# Shaping a minibinder for a DUF465 protein

The starting design is a 93-residue, three-helix minibinder that lies against the helices of its target, a DUF465 domain-containing protein from Gammaproteobacteria.

Target sequence: MQVIKIARLLGKYLERGRQRGKDELEAIDQLLHRLEGRRDHLQHRLLTEKRACKQKRLKAELKIVEMKLKKGMKRRQAFSKVEHR

Starting binder: SDLEGMPADELARVFKDGLERYAREYAELAAGTGSPRVAAFFREESRPDREIAAALRELLRERAARRKDGRKAEETDDEDSIIYEALRRLAES

Predicted complex (target, then binder):
Amino acid sequence: MQVIKIARLLGKYLERGRQRGKDELEAIDQLLHRLEGRRDHLQHRLLTEKRACKQKRLKAELKIVEMKLKKGMKRRQAFSKVEHR
Amino acid sequence: SDLEGMPADELARVFKDGLERYAREYAELAAGTGSPRVAAFFREESRPDREIAAALRELLRERAARRKDGRKAEETDDEDSIIYEALRRLAES
């Protein structure tokens, strides 16, 4: 009787903690996918842009999103390492 | 590099606007989550964006004021070079 109650309480806390960790990583992954979509959009615009001044602006915007992707992926990895504390 | 063909003020403005966009998107995600840990992640990830964009905004305001007052000589090639180097390092970080 008491062992079953304890097992149910531990199962509840483990599921709750795991579910919250999964939702947190999914939110971060949604952001990273938005950034990937913007990178792909900028790359496509760059392929079709013929004016040199706009090409340079698009290249600068692309470098910014690539920086955000690189940093975001590193942070996502660090975030997942501490999720079980 | 591809960035050096752009006037320094134009490049700084592109970076300011881009970092402001990402800071707003991260702030919306931080406010919309029920997780303090996810909110902290988005706030920490966007803090450099907010701070650098604010600094670029002030830099652009100061340089525009110098031009309006006819003090362009205080904006040397050295200042342009500092701006290019800082933004290049940021993009490569």
């Amino acid at each position: 009787m008491q062992v079953i109650k304890i097992a149910r309480l531990l199962g509840k806390y483990l599921e709750r903690g795991r579910q919250r960790g999964k939702d947190e990583l999914e939110a971060i992954d949604q952001l990273l996918h938005r950034l990937e979509g913007r990178r792909d959009h900028l790359q496509h615009r760059l392929l079709t842009e013929k004016r040199a001044c706009k090409q340079k602006r698009l290249k600068a915007e692309l470098k910014i999103v690539e920086m955000k992707l690189k940093k975001g992926m590193k942070r996502r990895q660090a975030f997942s390492k501490v999720e079980h504390r | 590099s591809d960035l050096e063909g752009m006037p320094a003020d134009e490049l700084a403005r592109v970076f300011k606007d881009g970092l402001e966009r990402y800071a707003r998107e991260y702030a919306e995600l931080a406010a919309g989550t029920g997780s303090p840990r996810v909110a902290a992640f988005f706030r920490e990830e966007s803090r450099p964006d907010r701070e650098i964009a604010a600094a670029l905004r002030e830099l652009l305001r100061e340089r525009a004021a110098r031009r309006k007052d006819g003090r362009k000589a205080e904006e040397t090639d050295d200042e342009d070079s500092i701006i290019y180097e800082a933004l290049r390092r940021l993009a490569e970080s």

From the binder's first helix, Tyr22 reaches target Leu35, Arg38, Ile64, Val65 and Lys68. On the second, Phe41 and Phe42 meet target Ile28, while Glu45 and Asp49 form salt bridges with target Arg75 and Lys68. The opening loop rests near target Lys56, and the third helix ends beside target Lys63 and Met67.

All structures and binding effects here are computed, not measured. Residues belong to the binder unless marked as the target's.

## 1. Tyr22Phe/Tyr26Arg/Leu90Asp

What happens when two first-helix tyrosines are replaced and a third-helix leucine turns acidic? Predicted binding is much weaker.

Without its hydroxyl, Phe22 cannot hydrogen-bond to target Arg38, and it also leaves target Ile64 and Val65 as the binder shifts. Arg26 puts a positive charge beside target Lys68. Asp90 trades packing against target Met67 for salt bridges to target Lys68 and Lys71, apparently too little compensation.

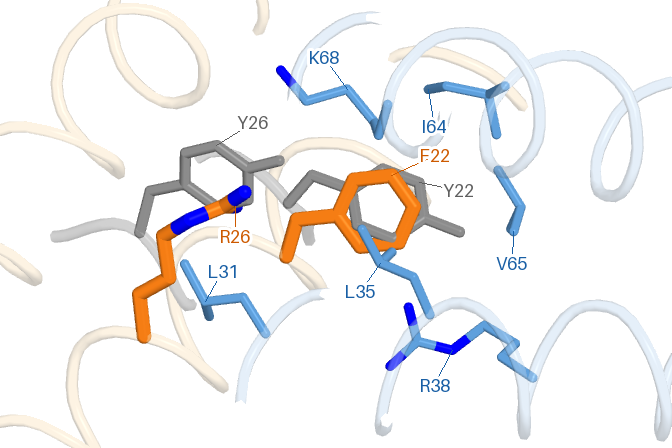
Tyr22Phe/Tyr26Arg near target Leu31, Arg38 and Lys68, with old side chains gray, new ones orange and target residues blue. In every panel, a dashed line is a polar contact in that particular model; only those that persist from model to model count as bonds in the text.

## 2. Met6Leu/Glu92Ser

How does leucine in the opening loop fare alongside serine in the third helix? This mutant ranks higher and becomes the best design so far.

Leu6 lies against target Lys56 and Arg57, as methionine does, and position 92 only grazes target Lys70 either way. Tyr26 gains a hydrogen bond to target Lys68, while Tyr22 loses one to target Arg38. The less flexible leucine may settle more easily, but the contacts offer no clear explanation.

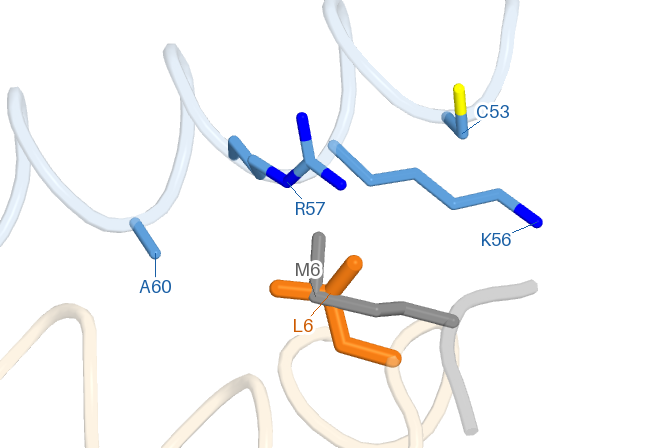
Met6Leu beside target Lys56, Arg57 and Ala60.

## 3. Leu11Ser/Leu29Phe/Phe42Leu

What if the first two helices swap a leucine and a phenylalanine, and position 11 turns polar? The combination is expected to hurt badly.

Leu29 fits against target Gln30, Leu31 and Arg34, whereas Phe29 only brushes the glutamine. Leu42 loses phenylalanine's hold on target Ala27 and Leu31, and the binder moves. Position 11 stays marginal, so lost hydrophobic packing around target Leu31 is a plausible cause.

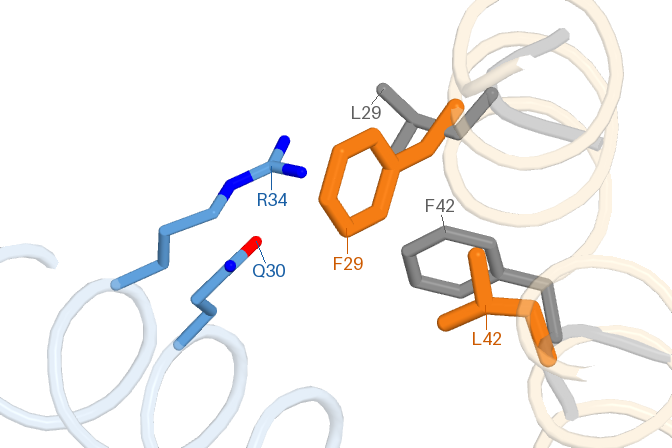
Leu29Phe/Phe42Leu with target Gln30 and Arg34, the old binder overlaid on the new pose.

## 4. Leu3Ile/Leu6Phe/Arg37Leu

Does reshaping the opening loop while removing a second-helix charge help or hurt? The mutant ranks far lower.

In the best design so far, Leu3 skims target Lys63, Leu6 rests on target Lys56 and Arg57, and Arg37 meets target Arg20. The mutant cannot be placed reliably on the target, leaving no new contacts to explain the drop.

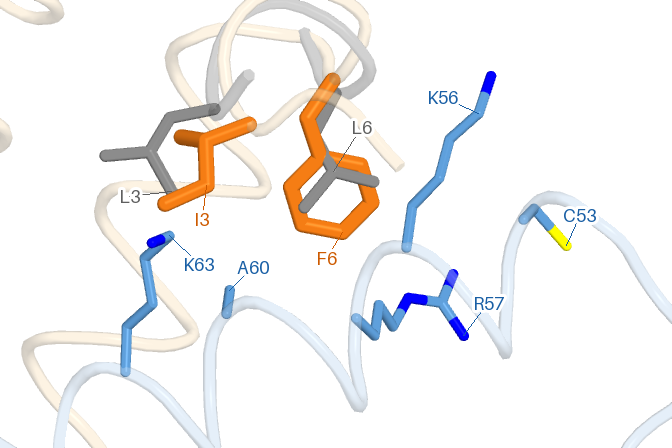
Leu3Ile/Leu6Phe overlaid on the earlier pose, near target Lys56, Arg57 and Lys63.

## 5. Glu10Asp/Pro48Gln/Ala91Leu

What comes of one substitution in each helix? Predicted binding is stronger, and all three are carried forward.

Where Ala91 scarcely reaches target Met67, Leu91 nestles against target Lys63, Ile64 and Met67. The shorter Asp10 gives up a salt bridge to target Arg57, and Gln48 adds only a glancing contact with target Lys71. Covering a largely hydrophobic patch is a likely benefit, though replacing proline may also steady the second helix.

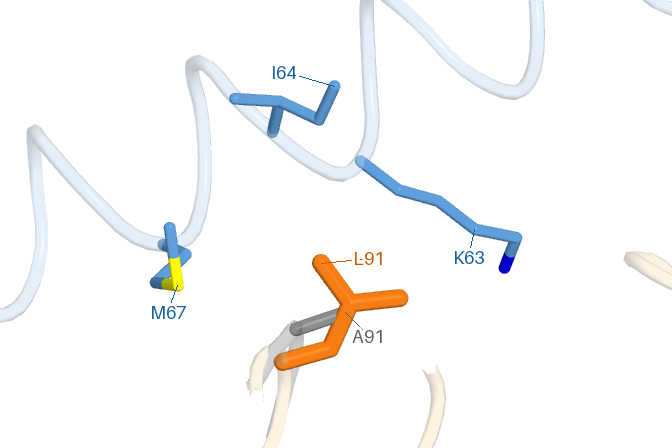
Ala91Leu beside target Lys63, Ile64 and Met67.

## 6. Arg21Gln/Leu91Arg

What if the first helix gives up an arginine and the third acquires one? This pair ranks lower than the best design so far.

Gln21 removes a positive charge near target Arg38, but also the packing against it. Arg91 finds no lasting partner where leucine covers target Lys63, Ile64 and Met67. The lost packing may outweigh any relief from repulsion.

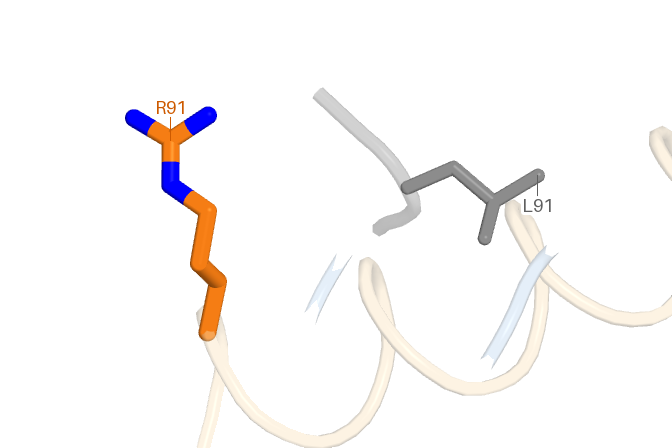
Leu91Arg, with the old binder overlaid on the new pose.

## 7. Leu91Tyr/Ser93Asp

Would an aromatic ring and an acid suit the binder's C-terminal end? Together they make predicted binding far weaker.

Tyr91 keeps target Lys63 but loses target Ile64 and Met67, and the binder changes position. Residue 93 merely exchanges a faint contact with target Met67 for one with target Lys70. The broad, polar-tipped ring may fit this patch less well than leucine.

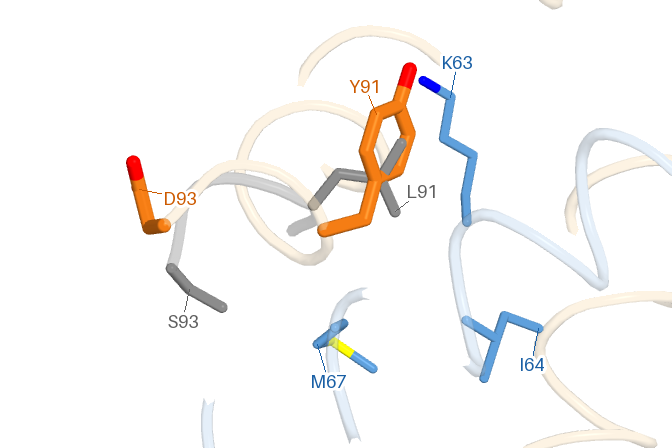
Leu91Tyr/Ser93Asp with target Lys63, Ile64 and Met67.

## 8. Leu19Glu/Gln48Glu

How does this lysine-rich target receive an extra glutamate on each of the first two helices? The pair is expected to hurt considerably.

Glu19 does form a salt bridge with target Lys68, which leucine hardly contacts, but Glu45 loses its own bridge to that lysine. Position 48 still only skirts target Lys71, and Tyr22 loses packing against target Arg38. One ion pair seems simply to replace another, perhaps at the cost of a leucine that supports the binder's fold.

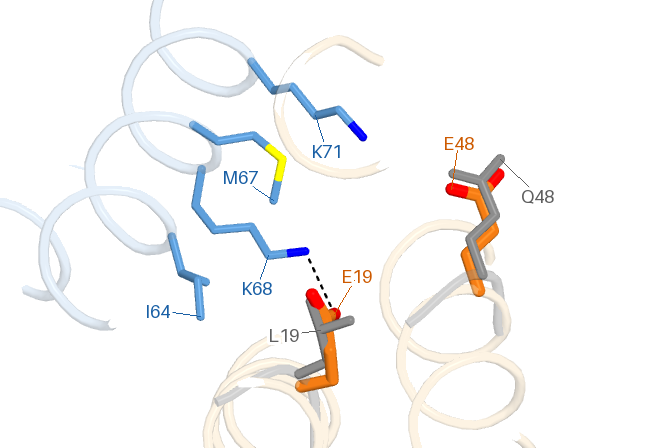
Leu19Glu/Gln48Glu near target Lys68 and Lys71.

## 9. Leu6Met/Asp49Glu

What follows from restoring the loop's methionine and lengthening a second-helix acid? The mutant falls far down the ranking.

Met6 keeps target Lys56 but exchanges target Arg57 for target Ala60, while Glu49 preserves the salt bridge to target Lys68. The binder shifts, and Leu29 leaves target Gln30 and Leu31. Even conservative substitutions can apparently disturb distant packing.

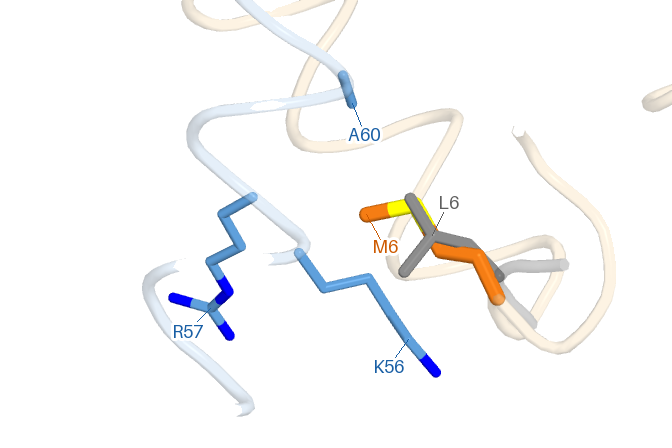
Leu6Met near target Lys56, Arg57 and Ala60, the old binder overlaid on the new pose.

## 10. Arg21Lys/Val38Arg/Phe42Gln

Can the second helix take two polar side chains while position 21 becomes lysine? Predicted binding weakens sharply.

Beforehand, Arg21 leans on target Arg38, Val38 on target Glu24 and Phe79, and Phe42 on target Ala27, Ile28 and Leu31. No dependable arrangement emerges for the mutant. Glutamine is probably a poor match for phenylalanine's nonpolar partners, though its share of the loss is unknown.

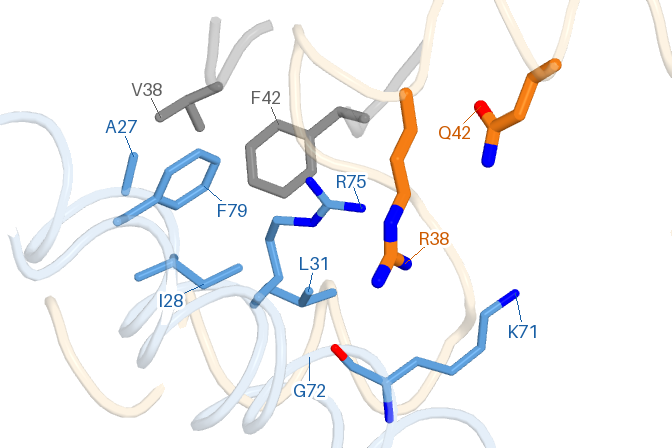
Val38Arg/Phe42Gln overlaid on the earlier pose, near target Ile28, Leu31 and Phe79.

## 11. Asp2Glu/Arg37Asp

What about a longer acid in the opening loop and a charge reversal on the second helix? These substitutions are expected to hurt.

Glu2 retains the salt bridge to target Lys63 and adds packing there. Asp37 pairs with target Arg20 but sits close to target Glu24, formerly arginine's salt-bridge partner. That repulsion may contribute, as may Leu6 losing contact with target Arg57.

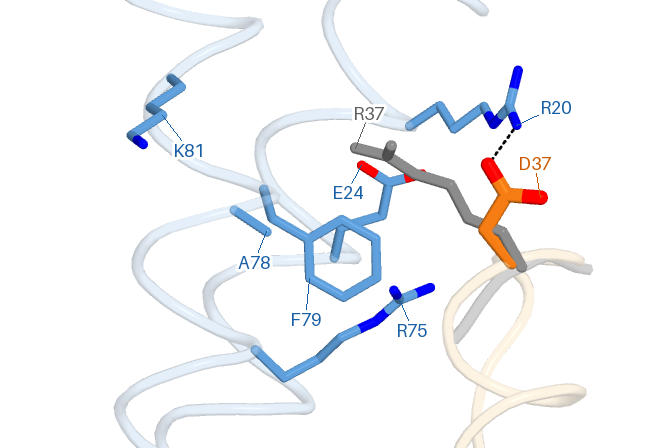
Arg37Asp among target Arg20, Glu24 and Phe79.

## 12. Arg21Glu/Leu91Ala

How does an acid at first-helix position 21 combine with a return to alanine at 91? The result ranks much lower.

Despite its complementary charge, Glu21 makes no stable contact with target Arg38, against which arginine rests. Ala91 loses target Ile64 and only grazes target Lys63 and Met67. This again suggests that leucine's reach matters, although both positions lose packing.

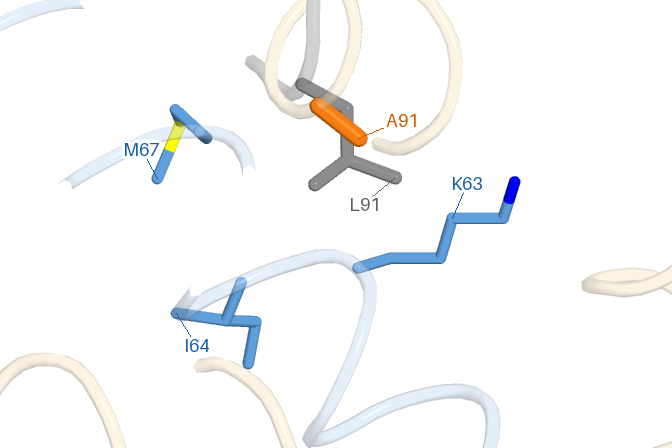
Leu91Ala beside target Lys63, Ile64 and Met67.

## 13. Ser35Phe/Phe42Asp/Asp49Glu

What if a connecting loop gains phenylalanine while the second helix gains one acid and lengthens another? Much weaker binding is predicted.

The mutant's placement is uncertain, so only the old contacts offer clues. Phe35 lacks the hydroxyl that lets serine hydrogen-bond to target Glu24, and Asp42 would press a charge against target Ala27, Ile28 and Leu31. Whether Glu49 keeps the bridge to target Lys68 is unknown.

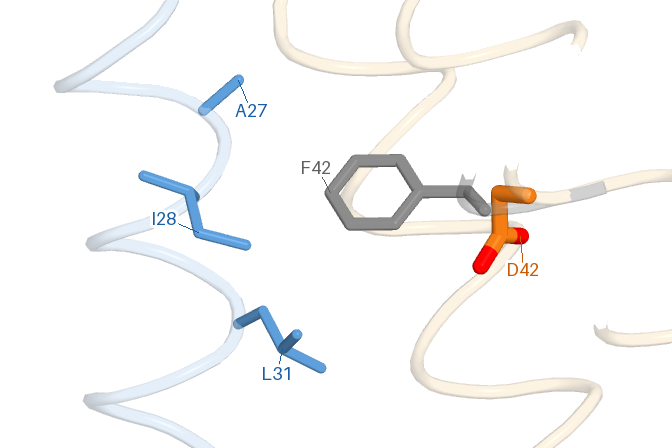
Phe42Asp overlaid on the earlier pose, beside target Ala27, Ile28 and Leu31.

## 14. Tyr22Lys/Glu25Met/Asp49Tyr

How do lysine and methionine on the first helix work with tyrosine on the second? They are expected to hurt greatly.

No trustworthy model of the complex results. Lys22 would replace a ring nestled among target Leu35, Ile64 and Val65 with a positive charge near target Arg38 and Lys68. Tyr49 removes the acid paired with that lysine. Both seem likelier causes than losing Glu25, which hardly meets target Arg34.

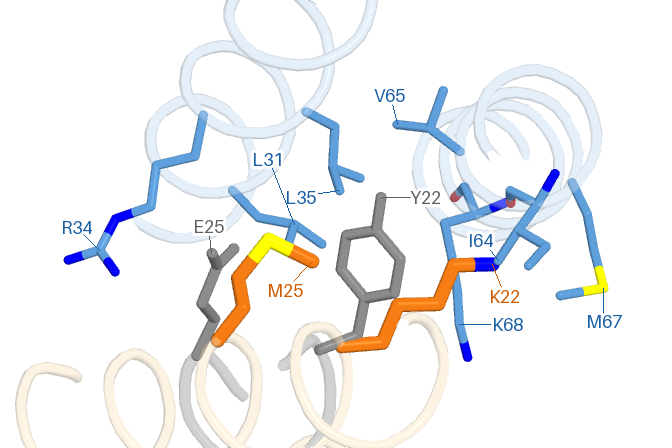
Tyr22Lys/Glu25Met overlaid on the earlier pose, near target Arg34, Leu35, Ile64 and Lys68.

## 15. Val38Ala/Phe41Trp

What happens when one second-helix side chain shrinks and another, a turn away, grows? The mutant ranks higher and takes over as the best design so far.

Trp41 keeps phenylalanine's contacts with target Ile28 and Arg75 and also reaches target Leu31. Ala38 stays against target Phe79 but leaves target Glu24. The wider ring, perhaps given room by alanine, may more than repay the loss of Ser35's hydrogen bond to target Glu24 and Glu45's bridge to target Lys68.

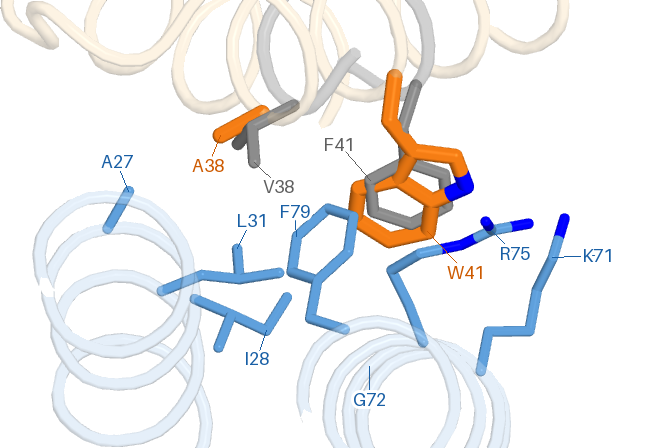
Val38Ala/Phe41Trp among target Ile28, Leu31, Arg75 and Phe79.

## 16. Leu19Val/Phe42Ala/Glu45Lys

What is the effect of trimming two hydrophobic side chains and reversing a second-helix charge? Predicted binding is far weaker.

The mutant has no convincing position on the target. Ala42 is probably too short to cover target Ala27, Ile28 and Leu31, and Lys45 would turn a salt bridge with target Lys71 into repulsion. Leu19, on the first helix, only brushes target Lys68, so its part is unclear.

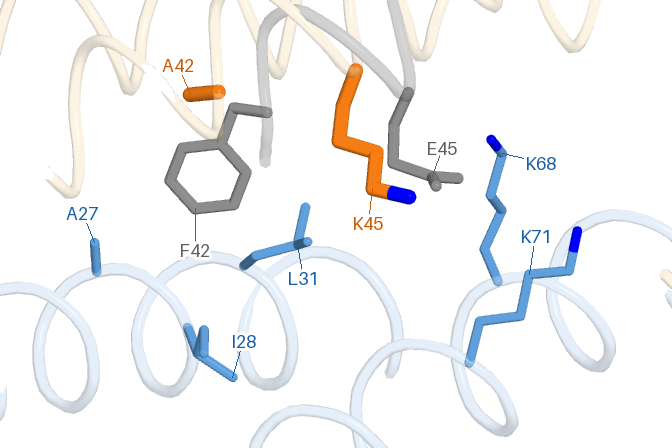
Phe42Ala/Glu45Lys overlaid on the earlier pose, near target Ile28, Leu31 and Lys71.

## The best design and what the predictions favor

Mutant 15 is the best overall and ranks far above the start. It carries Met6Leu/Glu10Asp/Val38Ala/Phe41Trp/Pro48Gln/Ala91Leu/Glu92Ser.

Final binder: SDLEGLPADDLARVFKDGLERYAREYAELAAGTGSPRAAAWFREESRQDREIAAALRELLRERAARRKDGRKAEETDDEDSIIYEALRRLLSS

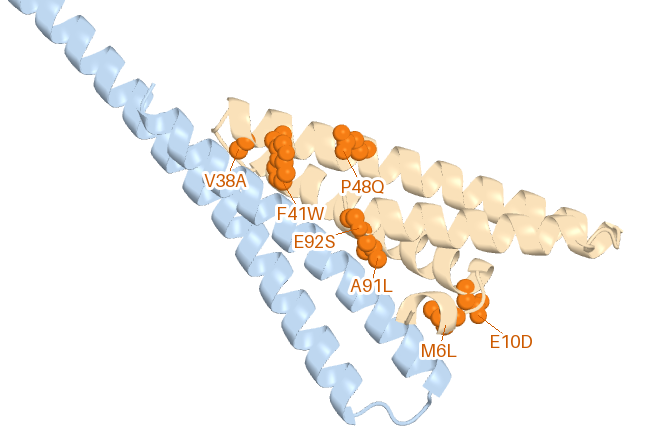
The whole final complex, with the target pale blue, the binder pale orange and side chains that differ from the start as orange spheres.

Every mutant combines substitutions, so preferences at single positions are inferences. The predictions favor well-fitted hydrophobic cover in two regions. Around target Ile28 and Leu31, that means leucine at 29, tryptophan at 41 and phenylalanine at 42, with a small alanine at 38 nearby. Around target Ile64, it means tyrosine at 22, which also hydrogen-bonds to target Arg38, and leucine at 91. Farther out, leucine at 6 suits target Lys56 and Arg57.

The favored design borders this packing with salt bridges: Glu28 to target Arg34, Arg37 to target Glu24, Glu45 to target Lys71 and Asp49 to target Lys68.

The predictions argue against smaller or polar residues at 42, replacing Tyr22 or Asp49, putting alanine, arginine or tyrosine at 91, and reversing charges that already have partners. They also discourage trading hydrophobic side chains for acids simply because the target is basic, since such mutants rank far lower even when a new salt bridge forms.